The target is S-adenosylmethionine decarboxylase proenzyme from a marine sediment metagenome, or possibly one domain of it.

Target sequence: MAILIIGGKARRNKEVLHDHDVLREWMPELCRLIGMKPVGDVHIQPYGHWEGGAPSAVQFVEESAILIHTYPERDYIEFVLHSCKAIPGEGPEGGPVTDAIVAQLALDVRERHYLGSFNWRTLSQ

Starting minibinder: MTPEEREIKALVILFFLSQAGKSPEELEEEGRELAKRISDPELREAFLKIVRIQIRMRFNPDRN

Predicted structure:
């Protein structure tokens, strides 16, 4: 099991942070860019004081899920990839999934956490 | 994927979708209640670490 958590400020394509239709179209494309097959539709739950609600989104992929939470008033996105398997080429130092997300939004990464079986089952390293 | 790992995935999704309109204290309490469903102590601590990271990202903008 591996979990990738990225938080950062978007510098382009900021419509995905608040426009639900743009986000709904973008998430399956993001899945394809990172080599993951979307399963079913994007699930979006609006929240907060933003007009129409800022999105909390889930896109299921085969044996995994992508979760997005946005803060449009801060240009901020939280991205979570919860994978049942190792994420190919992804690790504590970065990887192609991180690079794709950064490129899509010109993301100014503020936090990144990679949580694999190694991080929880091995006390050193 | 083990049954416990499937349960953690479901709990992470549940926690992520339930965050709207809640305080950091409310989310911490909810995370602890959800963690009681996880019997493996190592996996329970993994879940709680995810909960704390998500709360920090949402409510600590100076680090974001």
């Amino acid at each position: 099991m591996a979990i990738l958590i990225i938080g950062g400020k978007a510098r382009r394509n900021k419509e995905v942070l608040h426009d639900h239709d743009v986000l709904r179209e973008w998430m399956p494309e993001l899945c394809r860019l990172i080599g993951m097959k979307p399963v079913g539709d994007v699930h979006i739950q609006p929240y907060g004081h933003w007009e129409g609600g800022a999105p909390s989104a889930v896109q299921f992929v085969e044996e995994s899920a992508i979760l997005i939470h946005t803060y449009p008033e801060r240009d901020y996105i939280e991205f979570v990839l919860h994978s049942c398997k190792a994420i190919p080429g992804e690790g504590p130092e970065g990887g192609p999934v991180t690079d794709a997300i950064v490129a899509q939004l010109a993301l100014d990464v503020r936090e990144r956490h990679y949580l694999g079986s190694f991080n929880w089952r091995t006390l050193s390293q | 994927m083990t049954p416990e790992e499937r349960e953690i995935k479901a709990l992470v999704i549940l926690f992520f979708l339930s965050q709207a309109g809640k305080s950091p204290e409310e989310l911490e309490e909810e995370g602890r209640e959800l963690a009681k469903r996880i019997s493996d102590p190592e996996l329970r601590e993994a879940f709680l670490k995810i909960v704390r990271i998500q709360i920090r990202m949402r409510f600590n903008p100076d680090r974001n």

All structures here are predicted, and every verdict on binding is computed from their interfaces rather than measured.

We begin by changing the binder's Ala20 to Glu and Ile50 to Val. Ala20, in a loop, rests on target Tyr47, while Ile50, in helix 3, meets target Ile3 and Leu115. One would expect this variant to bind more tightly than the starting design, so it becomes the running best. Glu20 keeps Tyr47 and adds a hydrogen bond to the backbone of target Gly48, and Val50 sits on target Ile3 and Ile5. The added bond or the smaller side chain's fit could each explain the gain.

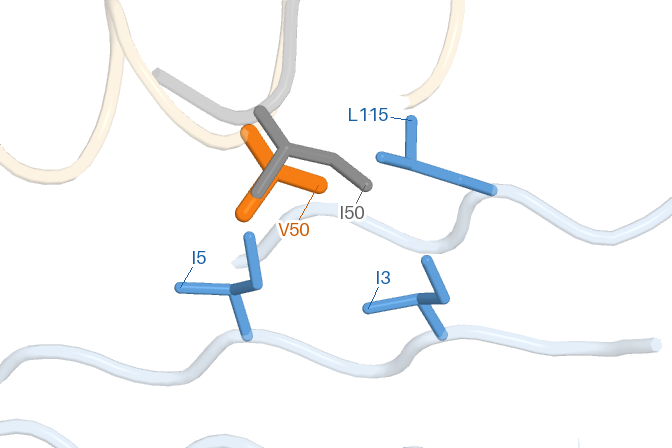
Ile50 to Val beside target Ile3, Ile5 and Leu115, with the old side chain gray, the new one orange and target residues blue. In every panel, a dashed line is a polar contact in that particular model; a bond that most other predictions lack is treated as absent in the text.

Next come Glu20 to Gln and Ile53 to Glu. Glu20 makes the loop contacts we just saw, and Ile53, in helix 3, lies against target Ile5 and His113. So here's the deal: predicted binding is far worse, and we discard both. No reliable pose emerges. Forcing a charge against nonpolar Ile5 is a plausible cause, though Gln20 may contribute.

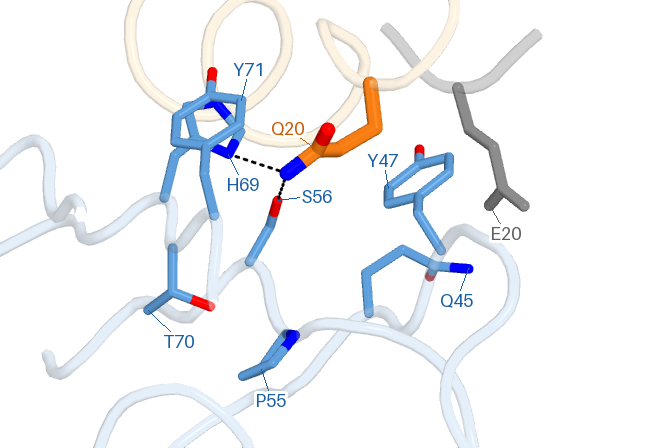
Glu20 to Gln near target Gln45, Tyr47 and His69.

Now we change Ala46 to Ile and Gln54 to Glu, both in helix 3. Ala46 touches target Phe118, and Gln54 grazes target Glu78 and Val80. The modelled interaction gains strength over the running best, and both replacements stay. Ile46 reaches target Met1 and Ser117, while Glu54 puts a negative charge near target Glu78. The extra nonpolar bulk probably outweighs that repulsion.

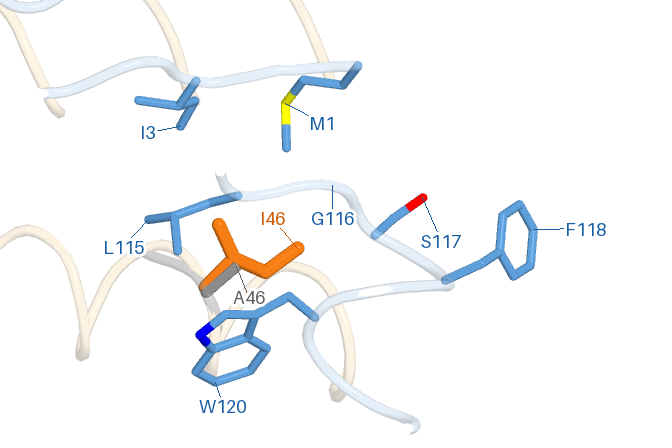
Ala46 to Ile among target Met1, Ser117 and Phe118.

Take Pro24 to Arg in helix 2, with Glu45 to Ala, Lys49 to Glu and Glu54 to Leu in helix 3. The first two have no lasting target contact, Lys49 leans on target Leu115, and Glu54 faces target Glu78. According to the prediction, this set makes the binder better at holding the target, and we keep all four. Glu49 still meets Leu115, and Leu54 brushes target Ile5 and Val80. Removing the repulsion at Glu78 may help, but no replacement is tested alone.

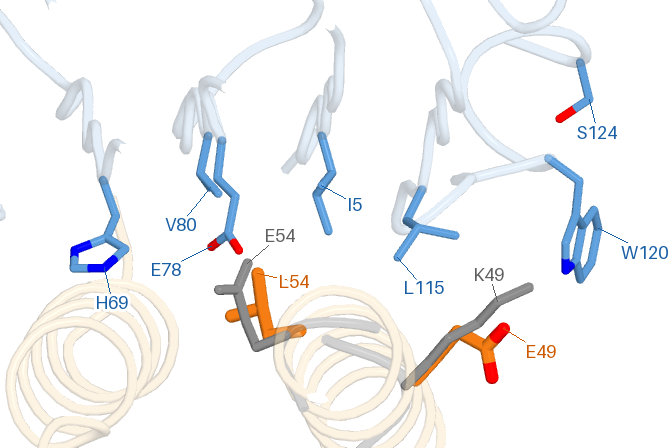
Lys49 to Glu and Glu54 to Leu, with target Ile5, Glu78, Val80 and Leu115.

We turn to Ile13 to Phe and Arg63 to Lys. Ile13, in helix 1, nestles against target Phe60 and Leu67, and Arg63, in the tail, skims target Tyr76. With these replacements, the modelled binder appears to bind less tightly, so neither stays. Phe13 adds target Val58 to its contacts, while Lys63 loses touch with the target. Perhaps the ring fits this hydrophobic patch awkwardly, although the contacts don't show why.

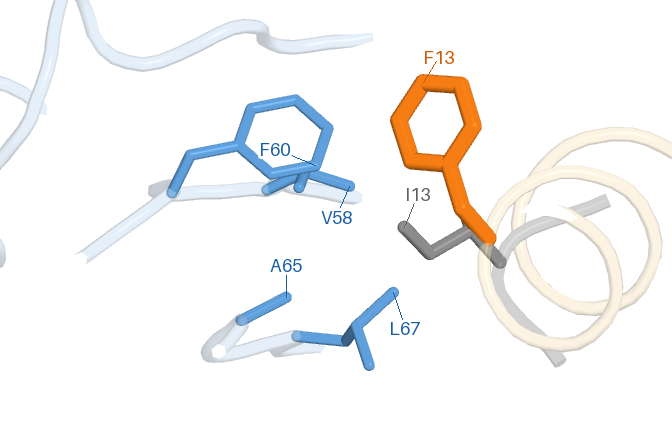
Ile13 to Phe by target Val58, Phe60 and Leu67.

Also in helix 1, consider Lys9 to Thr and Phe16 to Ala. Lys9 touches target Phe60, Ser64 and His82, hydrogen bonding to the Ser64 backbone. Phe16 covers target Leu67, Ile68, His69 and Val80. This mutant should, by prediction, bind far less avidly than the running best, and it is dropped. Thr9 retains only His82, now with a hydrogen bond, and Ala16 hardly reaches Leu67 and His69. Shortening both side chains probably gives up too much buried surface.

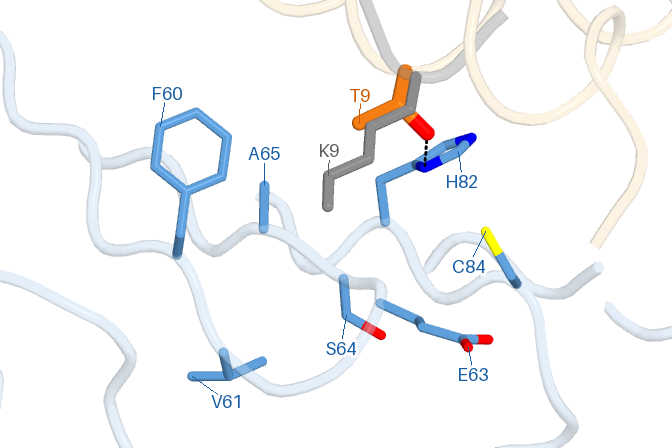
Lys9 to Thr near target Phe60, Ser64 and His82.

The next pair is Met57 to Arg and Asn64 to Met. Met57, in helix 3, contacts target Ile5, Glu78 and Glu111. The terminal Asn64 touches target Arg74 and bonds to target Lys9 through the backbone. One would expect weaker binding from this variant, so the running best stands. Met64 adds target Tyr71 and Tyr76, but Arg57 trades Ile5 for Tyr76, and binder Arg56 loses its hydrogen bond to target His113. Despite the nearby glutamates, position 57 may need nonpolar packing more than positive charge.

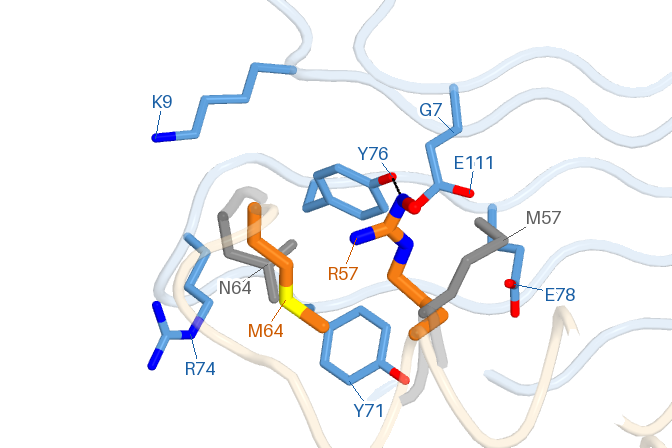
Met57 to Arg and Asn64 to Met, with target Arg74, Tyr76, Glu78 and Glu111.

Now for Ile8 to Ala, Glu28 to Arg and Arg58 to Lys, one in each helix. Ile8 touches target Met1, Glu28 has no stable partner on the target, and Arg58 hydrogen bonds to target Tyr71. Here's the deal with this variant: it is predicted to bind better, and all three carry forward. Ala8 lets go of Met1, and Lys58 bonds to target Tyr47 instead. Binder Val12 gains target His82, and binder Phe16 gains target Glu78 and a backbone hydrogen bond to target His69. Helix 1 may simply be better seated.

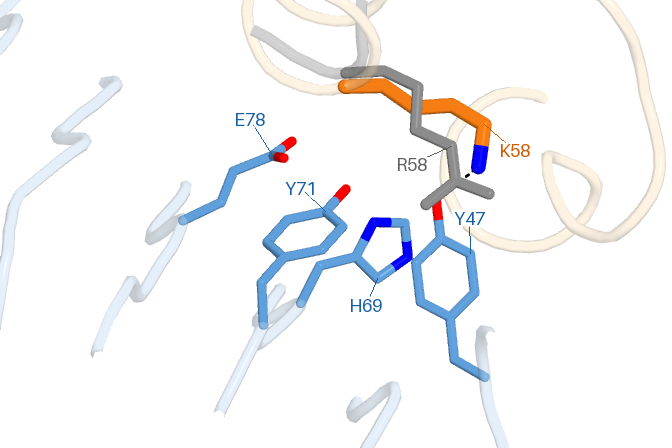
Arg58 to Lys with target Tyr47 and Tyr71.

Then we try Leu14 to Ile in helix 1 and Ser39 to Lys in a loop. Neither old residue stays in contact with the target. The computed interaction gains strength, giving us a new running best. The new side chains make no lasting contact either, but binder Glu42 now hydrogen bonds to target Ser117 and binder Glu49 reaches target Leu123, while a little packing is lost elsewhere. The effect is presumably indirect, through how the helices sit.

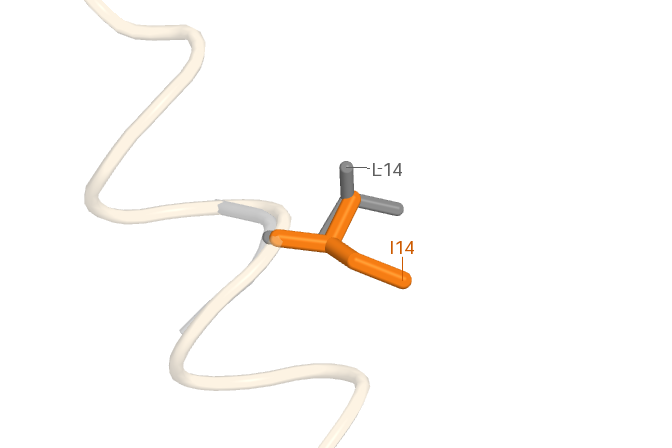
Leu14 to Ile, with no target residue close enough to draw.

Consider Leu11 to Gly and Leu43 to Lys. Leu11, in helix 1, makes no consistent target contact, and Leu43, in helix 3, rests on target Met1. According to the prediction, the pair makes the binder far worse at holding the target, and we leave it behind. The complex has no dependable pose. Glycine tends to destabilize helices, and lysine brings charge to a nonpolar contact, so either could be responsible.

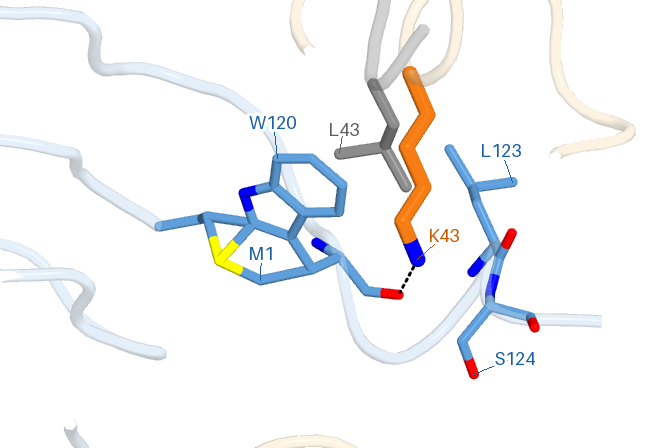
Leu43 to Lys near target Met1, Trp120 and Leu123.

In the binder's loops, we change Gln19 to Leu and Asn60 to Glu. Gln19 lies on target His69, while Asn60 has no regular target contact. With these, the binder appears in the model to bind far less tightly, and both are rejected. Leu19 still touches His69, but the hydrogen bonds from binder Phe16 to His69 and from binder Lys58 to target Tyr47 vanish. That suggests a disturbed polar network, though we can't say which replacement disturbs it.

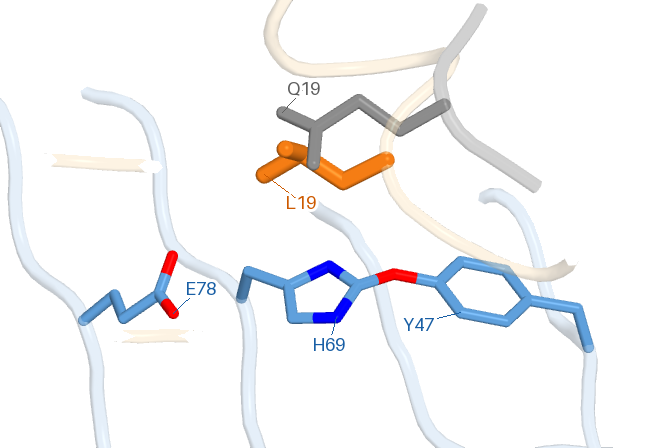
Gln19 to Leu beside target Tyr47, His69 and Glu78.

Back in helix 3, we have Ile53 to Leu and Lys58 to Gln. Ile53 sits on target Ile5 and His113, and Lys58 bonds to target Tyr47. The mutant is expected to bind far less avidly than the running best, so we move on without it. Leu53 keeps the same partners, but Gln58 shifts to target Tyr71 and a backbone bond with target Glu78. Binder Leu17 and Glu20 lose their hydrogen bonds to target Gln45 and Gly48, so loosening along that edge may be the cost.

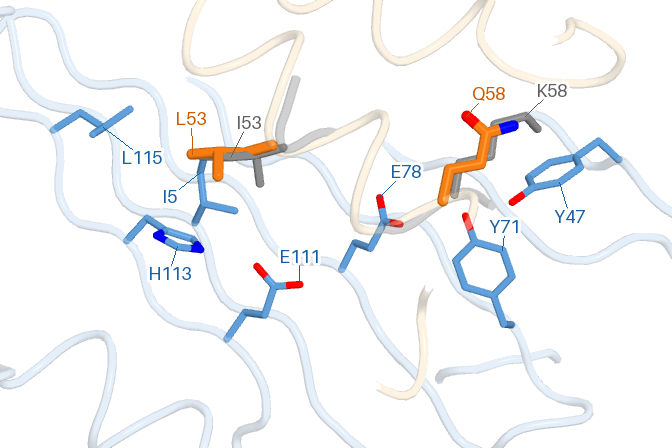
Ile53 to Leu and Lys58 to Gln, with target Ile5, Tyr47, Tyr71 and His113.

Earlier in that helix, take Ala45 to Gly and Glu49 to Gln. Ala45 now touches target Ser124, and Glu49 spans target Leu115 and Leu123. One would expect this variant to bind far more weakly, and it is set aside. Gly45 loses its contact, Gln49 keeps only Leu115, and binder Glu42's bond to target Ser117 goes. A more flexible helix 3 could be releasing the end of the target's chain.

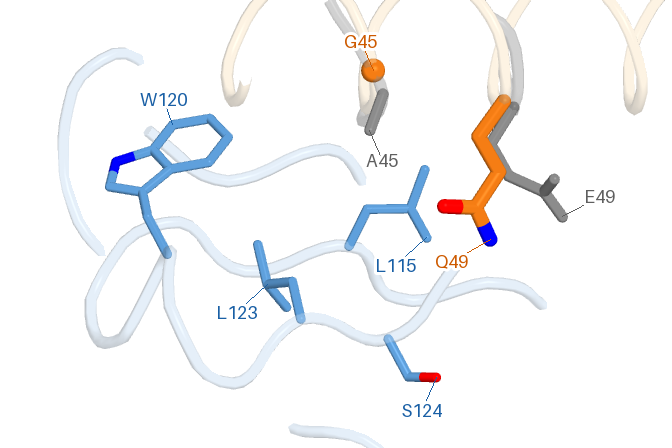
Glu49 to Gln and Ala45 to Gly near target Leu115, Leu123 and Ser124.

Next, Glu7 to Lys in helix 1 joins Leu43 to Lys and Asn60 to Glu. Of these, only Leu43 holds a target contact, with Met1. So here's the deal: computed binding is far worse, and nothing is kept. No convincing pose is found. Both variants carrying Lys43 end this way, which casts suspicion on it, but Glu60 has also appeared in a poorly ranked variant.

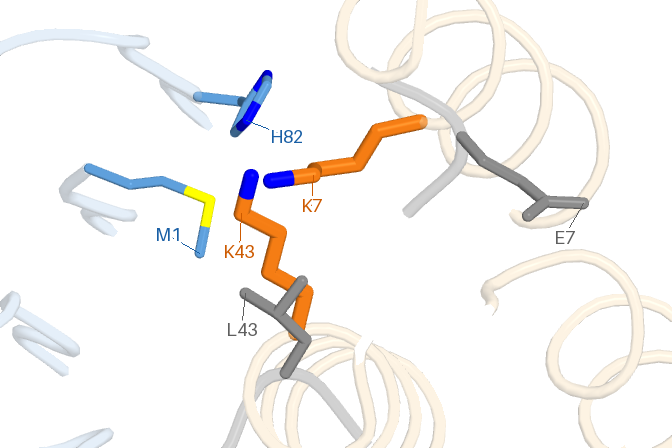
Glu7 to Lys and Leu43 to Lys, with target Met1 and His82.

Now we pair Leu11 to Gly with Arg56 to Lys. Leu11 has no steady partner on the target, whereas Arg56, in helix 3, forms a salt bridge with target Glu111 and a hydrogen bond with target His113. The predicted interaction loses a great deal of strength, so the running best remains. Lys56 only grazes Glu111. Arginine's longer reach and broad guanidinium group likely let it serve both partners, though Gly11 may also weaken helix 1.

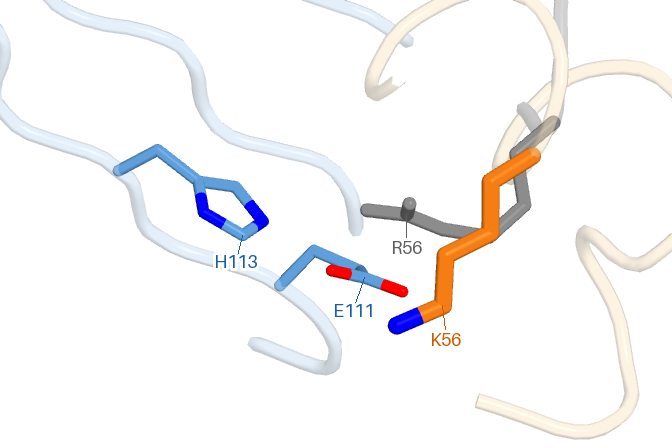
Arg56 to Lys facing target Glu111 and His113.

We change Glu42 to Asp and Glu49 to Leu, both in helix 3. Glu42 bonds to target Ser117 and lies against target Trp120, while Glu49 touches target Leu115 and Leu123. According to the prediction, this leaves the binder far worse at holding the target, and we keep neither. Asp42 retains only Trp120, and Leu49 only Leu115. Aspartate is probably too short to reach Ser117, and a hydrophobic residue at 49 brings no extra contact.

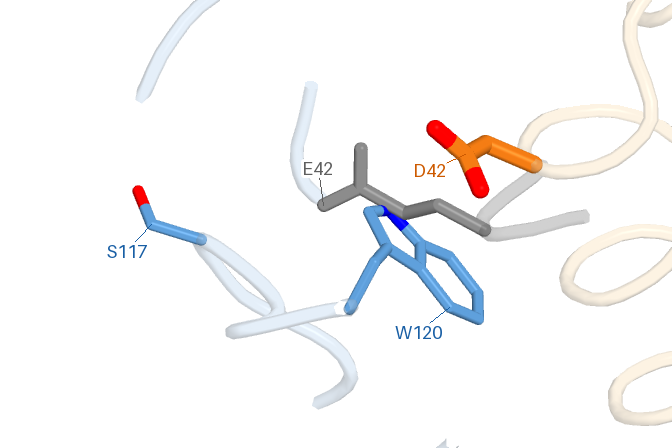
Glu42 to Asp beside target Ser117 and Trp120.

In helix 1, we try Lys9 to Tyr and Val12 to His, where both old residues touch target His82. With this pair, the modelled binder appears to bind far less tightly, and the variant is dropped. Tyr9 keeps His82, His12 does not, and the pose shifts. Binder Ile13 leaves target Phe60, and binder Phe16 leaves target Leu67 and Ile68. The bulky rings may be prying the helix from its seat.

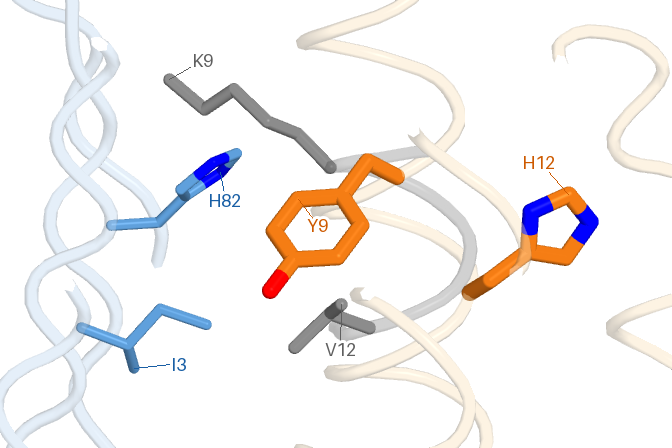
Lys9 to Tyr and Val12 to His near target Ile3 and His82, with the old binder laid onto the new pose.

Consider Lys9 to Gln, Gln19 to Leu, Ile46 to Phe and Lys58 to His together. On the target, Lys9 touches His82, Gln19 touches His69, Ile46 meets Met1, Gly116 and Trp120, and Lys58 bonds to Tyr47. This mutant should bind less avidly in the prediction, so it is not adopted. Gln9 bonds to the His82 backbone, Leu19 leaves His69, His58 bonds to target Tyr71, and Phe46 gains target Ile3, Leu115 and Ser117 but loses Trp120. Hydrogen bonds from binder Phe16, Glu20 and Glu42 disappear, which may outweigh the new packing.

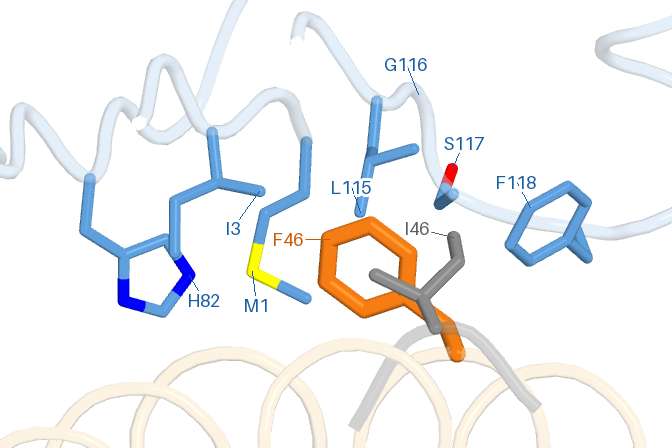
Ile46 to Phe among target Met1, Ile3, Leu115 and Ser117.

The overall best is therefore the design completed by Leu14 to Ile and Ser39 to Lys. It has a confidently modelled interface and is predicted to bind far better than the start.

Final sequence: MTPEEREAKALVIIFFLSQEGKSREELREEGRELAKRIKDPELRAIFLEVVRILIRMKFNPDRN

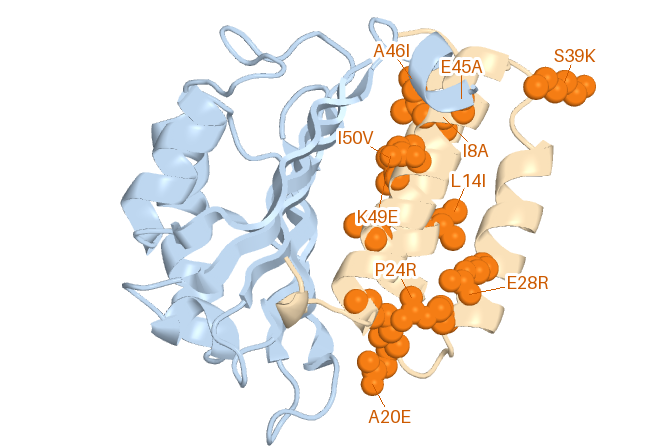
The final complex, with the target pale blue, the binder pale orange and side chains that differ from the start as orange spheres.

So what does this target want? Since replacements always come in groups, these lessons are inferences. The predictions favor hydrophobic side chains across the target's strands: binder Ile13 on target Phe60 and Leu67, binder Phe16 on target Leu67 through His69 and Val80, and binder Val50, Ile53 and Met57 around target Ile5. Binder Leu43 and Ile46 cover target Met1, and binder Lys9 and Val12 rest on target His82.

Around that core, the predictions favor polar side chains with enough reach: binder Arg56 for target Glu111 and His113, Glu42 for target Ser117, Glu20 for the target's Gly48 backbone, and Lys58 for target Tyr47. They also favor keeping the binder's Gln19, Ala45 and Glu49. They disfavor glycine in the binder's helices, charge at its positions 43, 53 and 57, large rings at 9, 12 and 13, and shorter side chains at 16, 42 and 56.